Designing a nanobody against a putative bacterial endonuclease

The surface we are looking at is a beta strand of a putative bacterial endonuclease, together with a neighbouring strand and the aromatic residues at the end of the chain. It offers both exposed backbone for hydrogen bonding and hydrophobic side chains to cover.

Here is the target: MNATFYILYSNDADKYYIGHTTEPIKERLRKHLSNHDGFTAKYKDWTIIYTEEYATKELAYQRERQVKAWKSRKKIARFFFYF

And here is the starting nanobody, with both chains numbered sequentially rather than by an antibody scheme: QVQLQESGGGLVQAGGSLRLSCAASGGLSDLYAIAWFRQAPGKAREFAAGIVVGPNLIDYEDSVKGRFTISRDNAKNTMYLQMNSLKPEDTAVYYCAAGKNPSGFRLRRAESYDYWGKGTQVTVSS

Here is the predicted structure of the unmutated complex.
């Protein structure tokens, strides 16, 4: 089962959201934008800024935990813009 | 399929300005990222400026920051590079590049971009 690690960004929030999914990434984004109860529900301008594909859900989740452990928007920006 | 066409290159004296254009078939708003790269004689192609389209996040290579401004006009499906205070070191072929896929994408890395223009020559004389 293929899985996607992904990062969303919201200009309005000036924040990153980090997740993983086994769904097509566009469907996952649509659910974020329509969900009224989650962290992403407060803002409607979330966009996909990065993805990685993994052979299993467990691998994508491991990547999510790794990036969340950075706890640093500077490290996230460096990963996307300077590598 | 996206096709990119650069224009606006030419010869200019040091201290001068040029505005490059990149027309994109199929529309800019469908792209994940758009960028300008440049390649001087005998050097590797290097990132100059780029936009992550959705969030409109803009980044510049250090040597052009403050002198170059990247912008876009979605209605015209055109990206621009305004180049001010030009130096002889800015002499290069300038390429427009576009990517549709955020997977493993690195904004500053040429390998991330799927579509490339043919390039336009910019020559800055002393």
């Amino acid at each position: 089962m293929n899985a996607t690690f992904y990062i969303l960004y919201s200009n309005d929030a000036d924040k990153y959201y980090i997740g993983h999914t086994t769904e097509p990434i566009k469907e996952r984004l649509r659910k974020h934008l329509s969900n009224h109860d989650g962290f992403t529900a407060k803002y409607k301008d979330w966009t996909i800024i990065y993805t990685e594909e993994y052979a299993t859900k467990e691998l994508a989740y491991q990547r999510e935990r790794q990036v969340k452990a950075w706890k640093s928007r500077k490290k996230i920006a460096r990963f996307f813009f300077y590598f | 399929q996206v096709q990119l066409q650069e224009s606006g290159g030419g010869l200019v004296q040091a201290g001068g300005s040029l505005r490059l254009s990149c027309a994109a078939s199929g529309g800019l708003s469908d792209l994940y990222a758009i960028a300008w790269f440049r390649q001087a004689p005998g050097k590797a192609r290097e990132f100059a400026a780029g936009i992550v389209v959705g969030p409109n996040l803009i980044d510049y290579e250090d040597s052009v920051k403050g002198r170059f401004t990247i912008s876009r006009d979605n209605a015209k499906n055109t990206m621009y590079l305004q180049m001010n205070s030009l130096k002889p070191e800015d002499t290069a072929v300038y390429y427009c590049a576009a990517g549709k896929n955020p997977s493993g994408f690195r904004l500053r890395r040429a390998e991330s971009y799927d579509y490339w223009g043919k390039g336009t020559q910019v020559t800055v004389s002393s």

Every structure and binding outcome you will meet is computed, and none is measured.

At the start, Y32 in the binder's CDR1 hydrogen-bonds to the backbone of target I49. In CDR2, P55 and L57 rest against target Y9. In CDR3, residues 102 to 104 hydrogen-bond with target T51, while R106 and R108 reach target Y50, Y82 and F83.

Step 1. Y32W with L57G underperforms the starting design in silico. Before the change, binder Y32 lies against target I49 and bonds to its backbone, and L57 covers target Y9. Tryptophan lacks the hydroxyl and glycine has no side chain, so either could cost an interaction. The variant cannot be placed reliably on the target, and we keep the starting design.

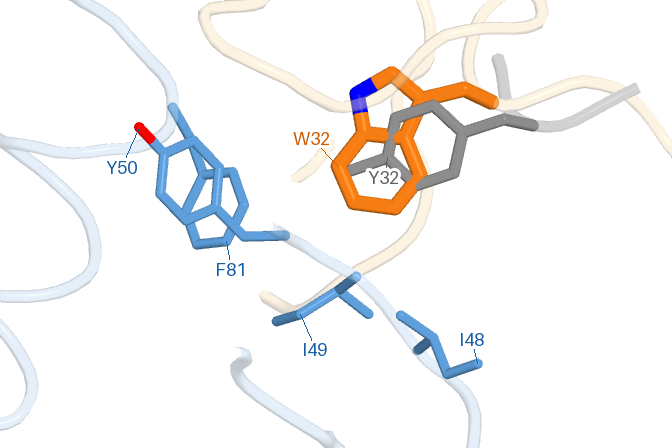
Y32W beside target I48, I49, Y50 and F81, with the old side chain gray, the new one orange and target residues blue, as in all the close-ups. The close-ups each come from a single predicted structure, whose polar contacts are dashed; the text counts only contacts that most of the models share.

Step 2. P102V with R108K is predicted to be harmful. Binder P102 sits against target I48 and Y50 and makes a backbone hydrogen bond with T51, while R108 leans on target Y82. Valine gives up proline's rigid ring, and lysine gives up arginine's flat guanidinium group. Either might matter, but the modelled arrangement is too uncertain to say, and neither stays.

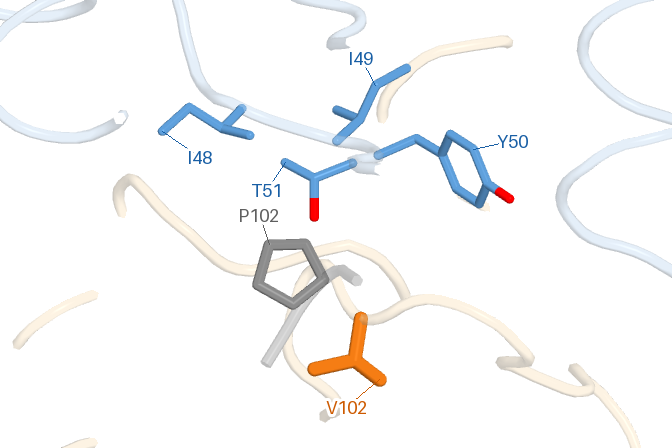
P102V with target I48, I49, Y50 and T51.

Step 3. D59F and S103W together also underperform in silico. Binder D59, in CDR2, only grazes target Y82, whereas S103 bonds through its backbone to target T51. A tryptophan may be too bulky so close to the strand, though that is a guess, since no dependable complex emerges. The starting design remains our reference.

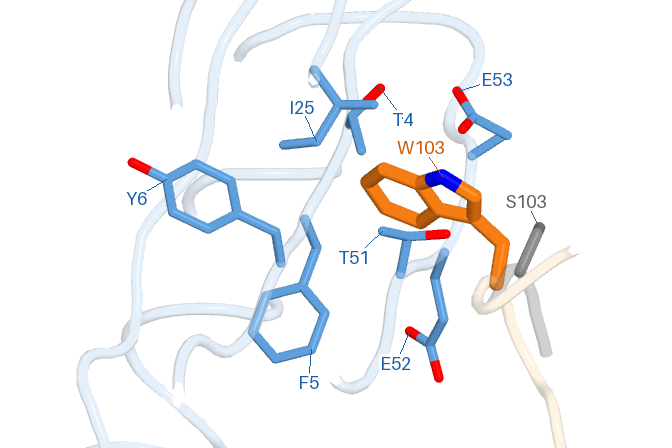
S103W, laid onto the earlier design's pose, near target T51, E52 and E53.

Step 4. With S103T and G104R, the binder outperforms the start by a wide margin in silico. T103 hydrogen-bonds to target T51, as the serine's backbone did. R104 keeps glycine's backbone bond with T51 and adds contact with target E52. Threonine suits an extended strand, and a positive side chain suits a glutamate neighbour, so both may contribute. The gain comes even though binder R106 loses its hold on target Y50. This is now the best design so far.

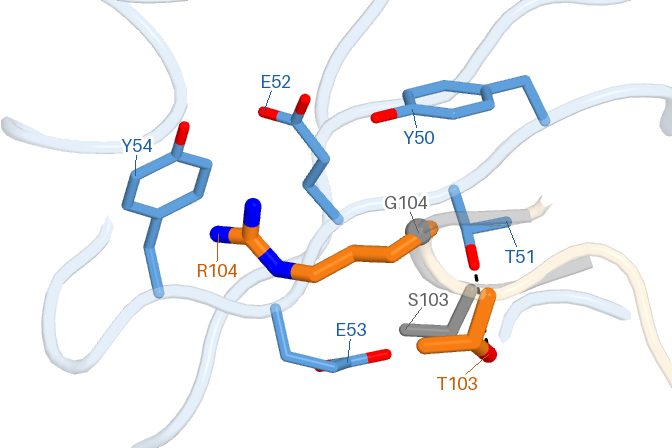
S103T and G104R along target Y50 to Y54.

Step 5. T103Q with L107R is predicted to be harmful. Threonine's hydrogen bond to target T51 gives way to one from the glutamine's backbone. In CDR3, R107 touches target F81 as leucine did, but binder L57 loses contact with that ring. A charge may be less welcome than leucine on this hydrophobic patch, or the threonine may be missed. We drop both mutations.

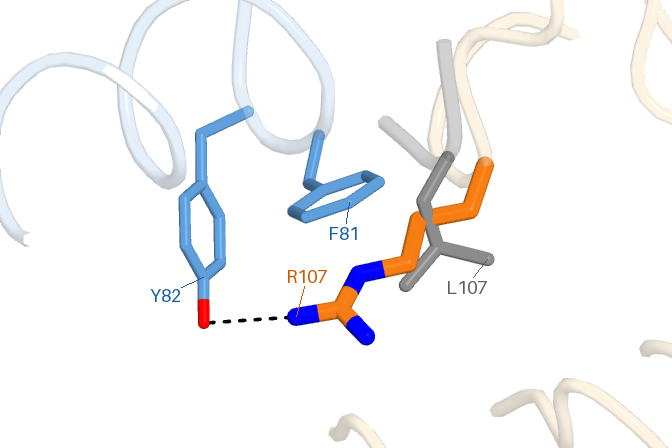
L107R next to target F81 and Y82.

Step 6. The pair P55H and L57Y underperforms badly in silico. H55 touches target Y9, Y16 and I49 and hydrogen-bonds to Y16, but proline's backbone bond to target N11 is gone. Y57 keeps target F81 and lets go of Y9. Binder R106 also leaves target F79, and L107 trades its packing against F81 for a backbone bond. The larger rings seem to disturb the existing fit, and we discard them.

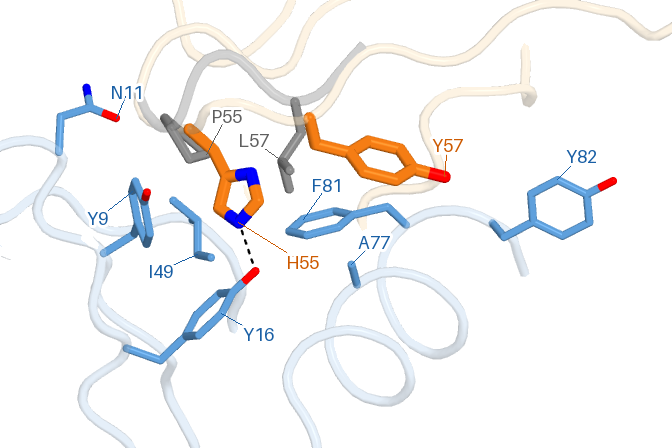
P55H and L57Y among target Y9, N11, Y16, I49 and F81, with the old binder laid onto the new pose.

Step 7. G54I with P102N falls short of the best design so far and is predicted to be harmful. In CDR2, G54 hardly reaches target T47, while isoleucine meets target Y9 and I49. N102 preserves the backbone bond with target T51, but swaps proline's packing against I48 for a bond to its backbone. Binder P55 loses its bond to target N11, and R106 loses target F79. The new contacts apparently do not repay these losses.

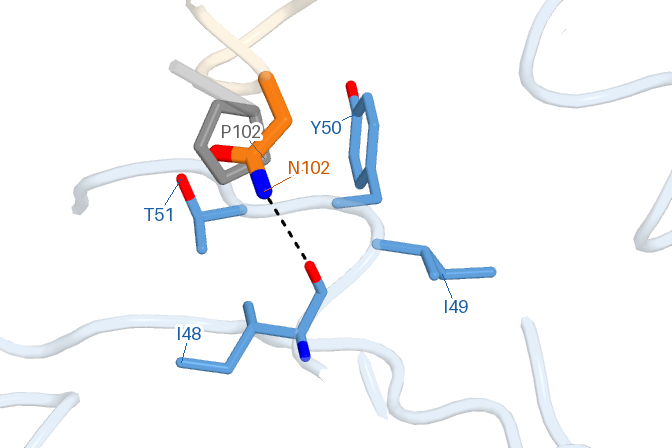
P102N alongside target I48, I49, Y50 and T51.

Step 8. D59T plus R104H underperforms in silico. Binder residue 59 goes from brushing target F81 to resting on Y82. H104 keeps both the backbone bond with target T51 and the contact with E52, but histidine is mostly neutral, so it probably attracts the glutamate less. Binder R106 regains target Y50, while L107 loses F81. We stay with the step 4 design.

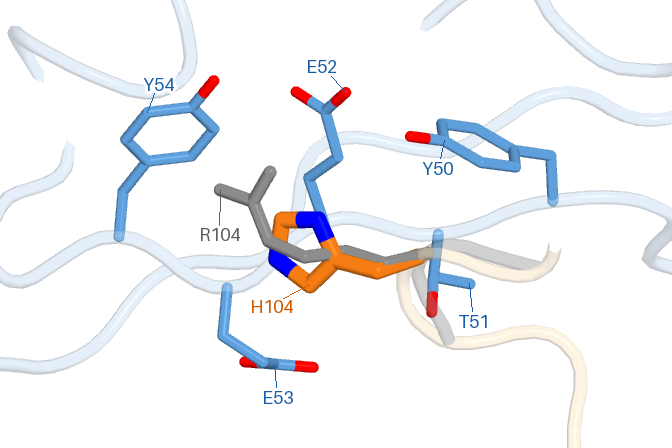
R104H beside target Y50 to Y54.

Step 9. L57D with D59N is predicted to be very harmful. Binder L57 spans target Y9 and F81, whereas aspartate only skims target Y16, A77 and Y82. N59 picks up Y82, but the bonds from binder Y32 to target I49 and from P55 to target N11 disappear. A short, charged side chain is plausibly a poor substitute for leucine between aromatic rings. Neither mutation is kept.

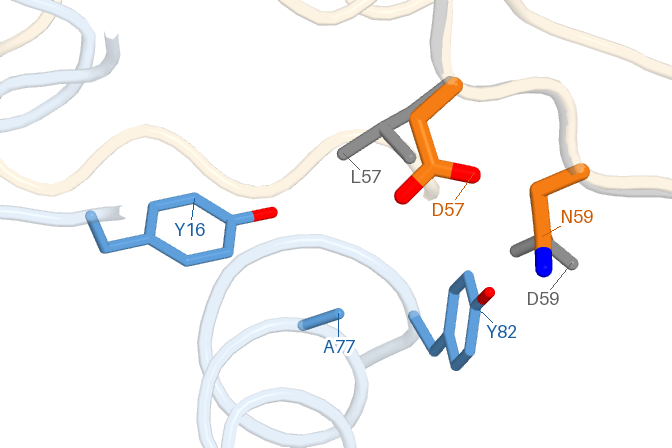
L57D and D59N near target Y16, A77 and Y82, with the old binder laid onto the new pose.

Step 10. Y32H with L107M outperforms the step 4 design in silico. The smaller H32 does what tyrosine did, touching target I49 and bonding to its backbone. M107 stays against target F81 and adds a backbone bond with F80. Binder F105 now meets target F80 too, and P102 settles against T51. Flexible, hydrophobic methionine may help CDR3 fit the aromatic helix, although histidine could share the credit. Both join the best design so far.

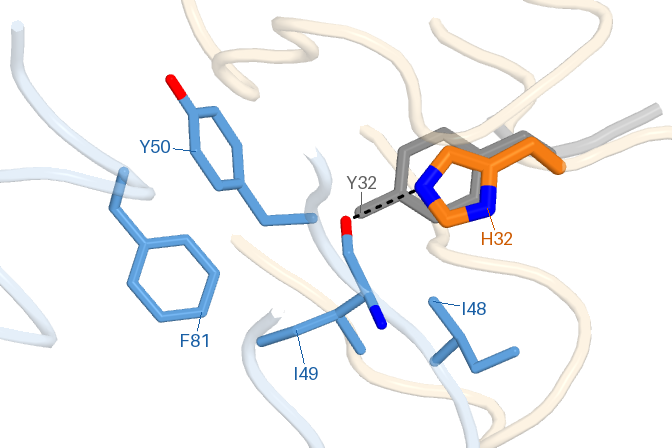
Y32H with target I48, I49, Y50 and F81.

Step 11. For P102N with F105S, the prediction is severe harm. N102 retains the backbone bond with target T51 but none of proline's packing along I48 to T51. S105 still touches target F80, adds F79 and bonds to the backbone of F83. However, the whole binder shifts: H32 slips off target I49, P55 loses N11 and L57 loses Y9. The lost rings may have helped hold it in register, so we keep them.

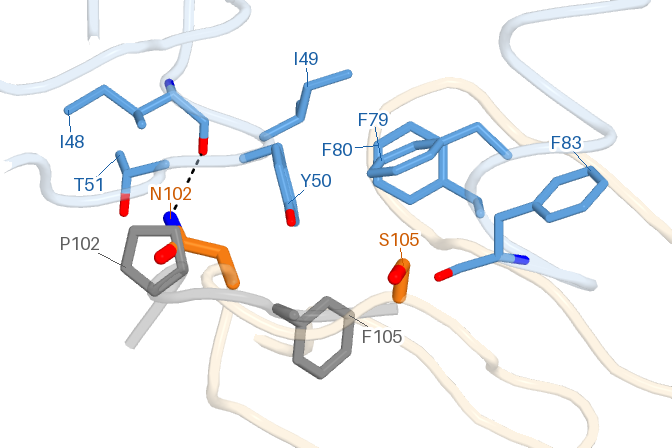
P102N and F105S with target I48 to T51, F79, F80 and F83.

Step 12. T103G with M107N underperforms in silico. Glycine loses threonine's hydrogen bond and scarcely meets target T51. N107 keeps the backbone bond with target F80 and touches both F80 and F81, so that bond alone does not secure a good result. A looser loop at 103 or a polar group among the phenylalanines could explain the decline, and we set the pair aside.

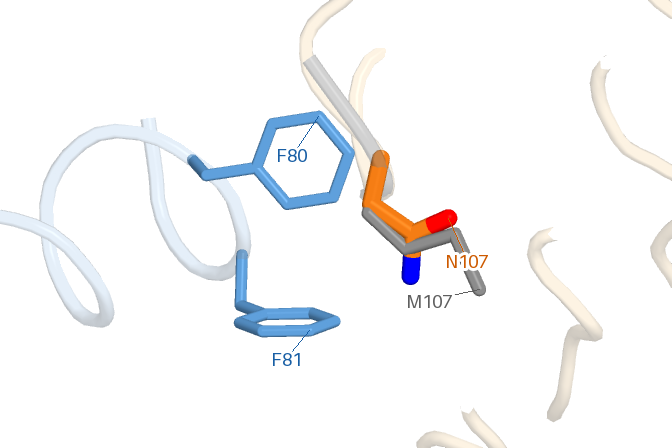
M107N against target F80 and F81.

Step 13. D59G combined with P102R is predicted to be harmful. Binder D59 now rests against target F81, and glycine all but loses that contact. R102 touches target I48, bonds to its backbone and keeps the bond with T51, yet gives up proline's packing against I49, Y50 and T51. Proline's compact ring seems the better match for this strand, and the step 10 design stands.

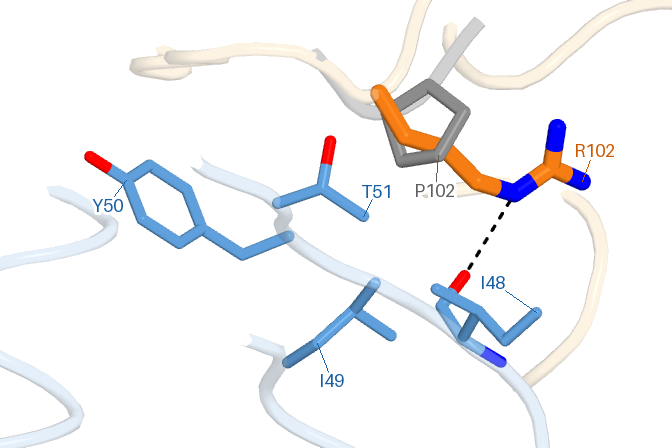
P102R beside target I48, I49, Y50 and T51.

Step 14. L57E with R108P heavily underperforms the best design so far in silico. E57 abandons target Y9 and F81 for A77 and a hydrogen bond to Y16. P108 still touches target F81, but loses Y82 and arginine's backbone bond with F81, perhaps because proline has no amide hydrogen to donate. Binder P55 loses target N11, and P102 loses some of its packing. Neither change goes forward.

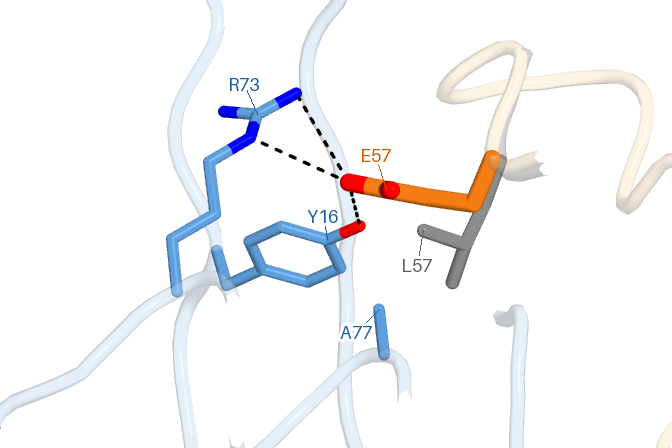
L57E near target Y16, R73 and A77, with the old binder laid onto the new pose.

Step 15. G54R together with D59E is predicted to be harmful. R54 lies against target T47, which glycine hardly reached, and bonds to it through its own backbone. E59 touches target F81 just as aspartate did, and binder P55 and R108 gain interactions with target N11 and F81, respectively. These contacts do not explain the decline, and we retain G54 and D59.

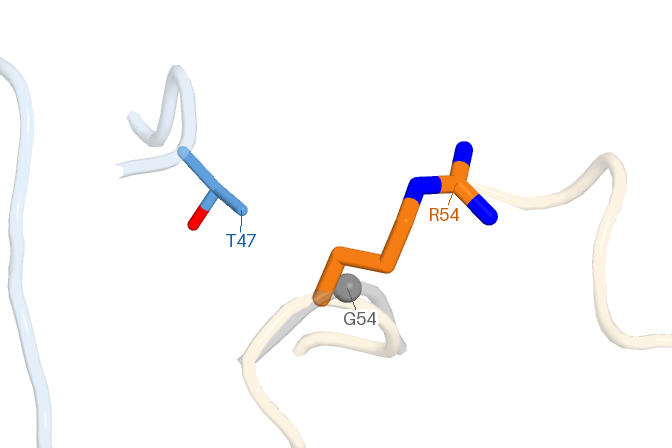
G54R next to target T47.

Step 16. R104S with R106K underperforms by a large margin in silico. S104 keeps the backbone bond with target T51 but no longer reaches E52. K106 preserves arginine's contacts with target F79 and F83, adding Y50, F80 and a bond to the backbone of F79. Losing the positive charge beside E52 is a plausible cause, consistent with step 8, though lysine may contribute. We discard both.

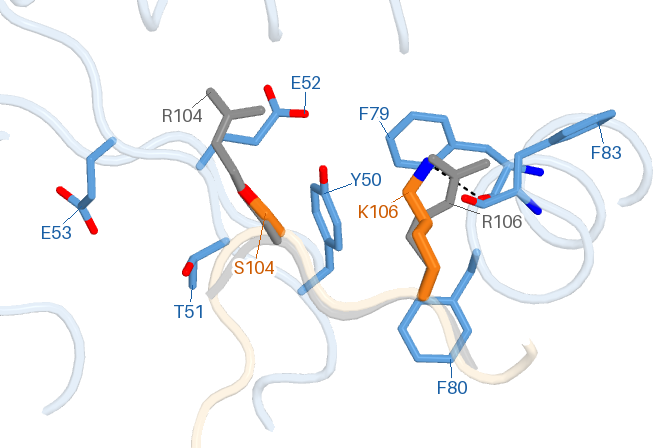
R104S and R106K with target Y50 to E53, F79, F80 and F83.

The best design overall is the one from step 10, carrying Y32H, S103T, G104R and L107M. It far outperforms the start in silico, and its interface is predicted with confidence.

Its sequence is: QVQLQESGGGLVQAGGSLRLSCAASGGLSDLHAIAWFRQAPGKAREFAAGIVVGPNLIDYEDSVKGRFTISRDNAKNTMYLQMNSLKPEDTAVYYCAAGKNPTRFRMRRAESYDYWGKGTQVTVSS

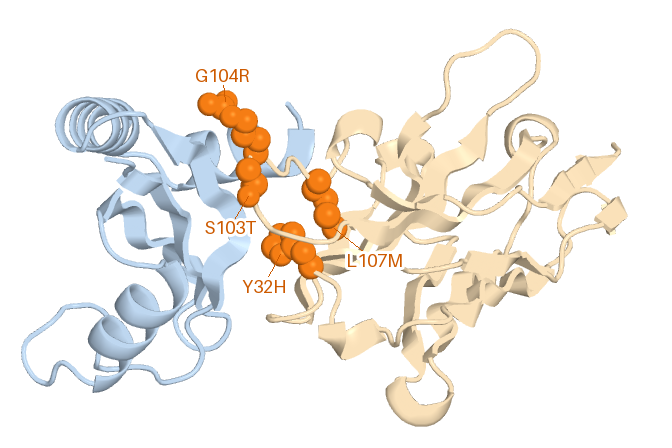
The whole final complex, with the target pale blue, the binder pale orange and the side chains that differ from the start as orange spheres.

So what does this target want? Because the mutations come in pairs, single-position preferences are inferences. Along the target's I48 to E52 strand, the predictions favor a CDR3 that pairs with the backbone at T51, with a compact proline at binder 102, threonine at 103 and a long, positive arginine at 104 beside target E52. Histidine at binder 32 supplies a ring that can bond to the backbone of target I49.

At the target's aromatic end, F79 to F83, they favor phenylalanine at binder 105, hydrophobic methionine at 107 and arginines at 106 and 108, with backbone hydrogen bonds from 106 to 108. In CDR2, they favor keeping G54 and D59, with P55 bonded to target N11 and L57 bridging target Y9 and F81.

The predictions argue against acidic residues at binder 57, polar or charged ones at 107, replacing P102 and removing the charge at 104. They also warn against collecting new contacts at the expense of the existing fit across the strand and the aromatic patch.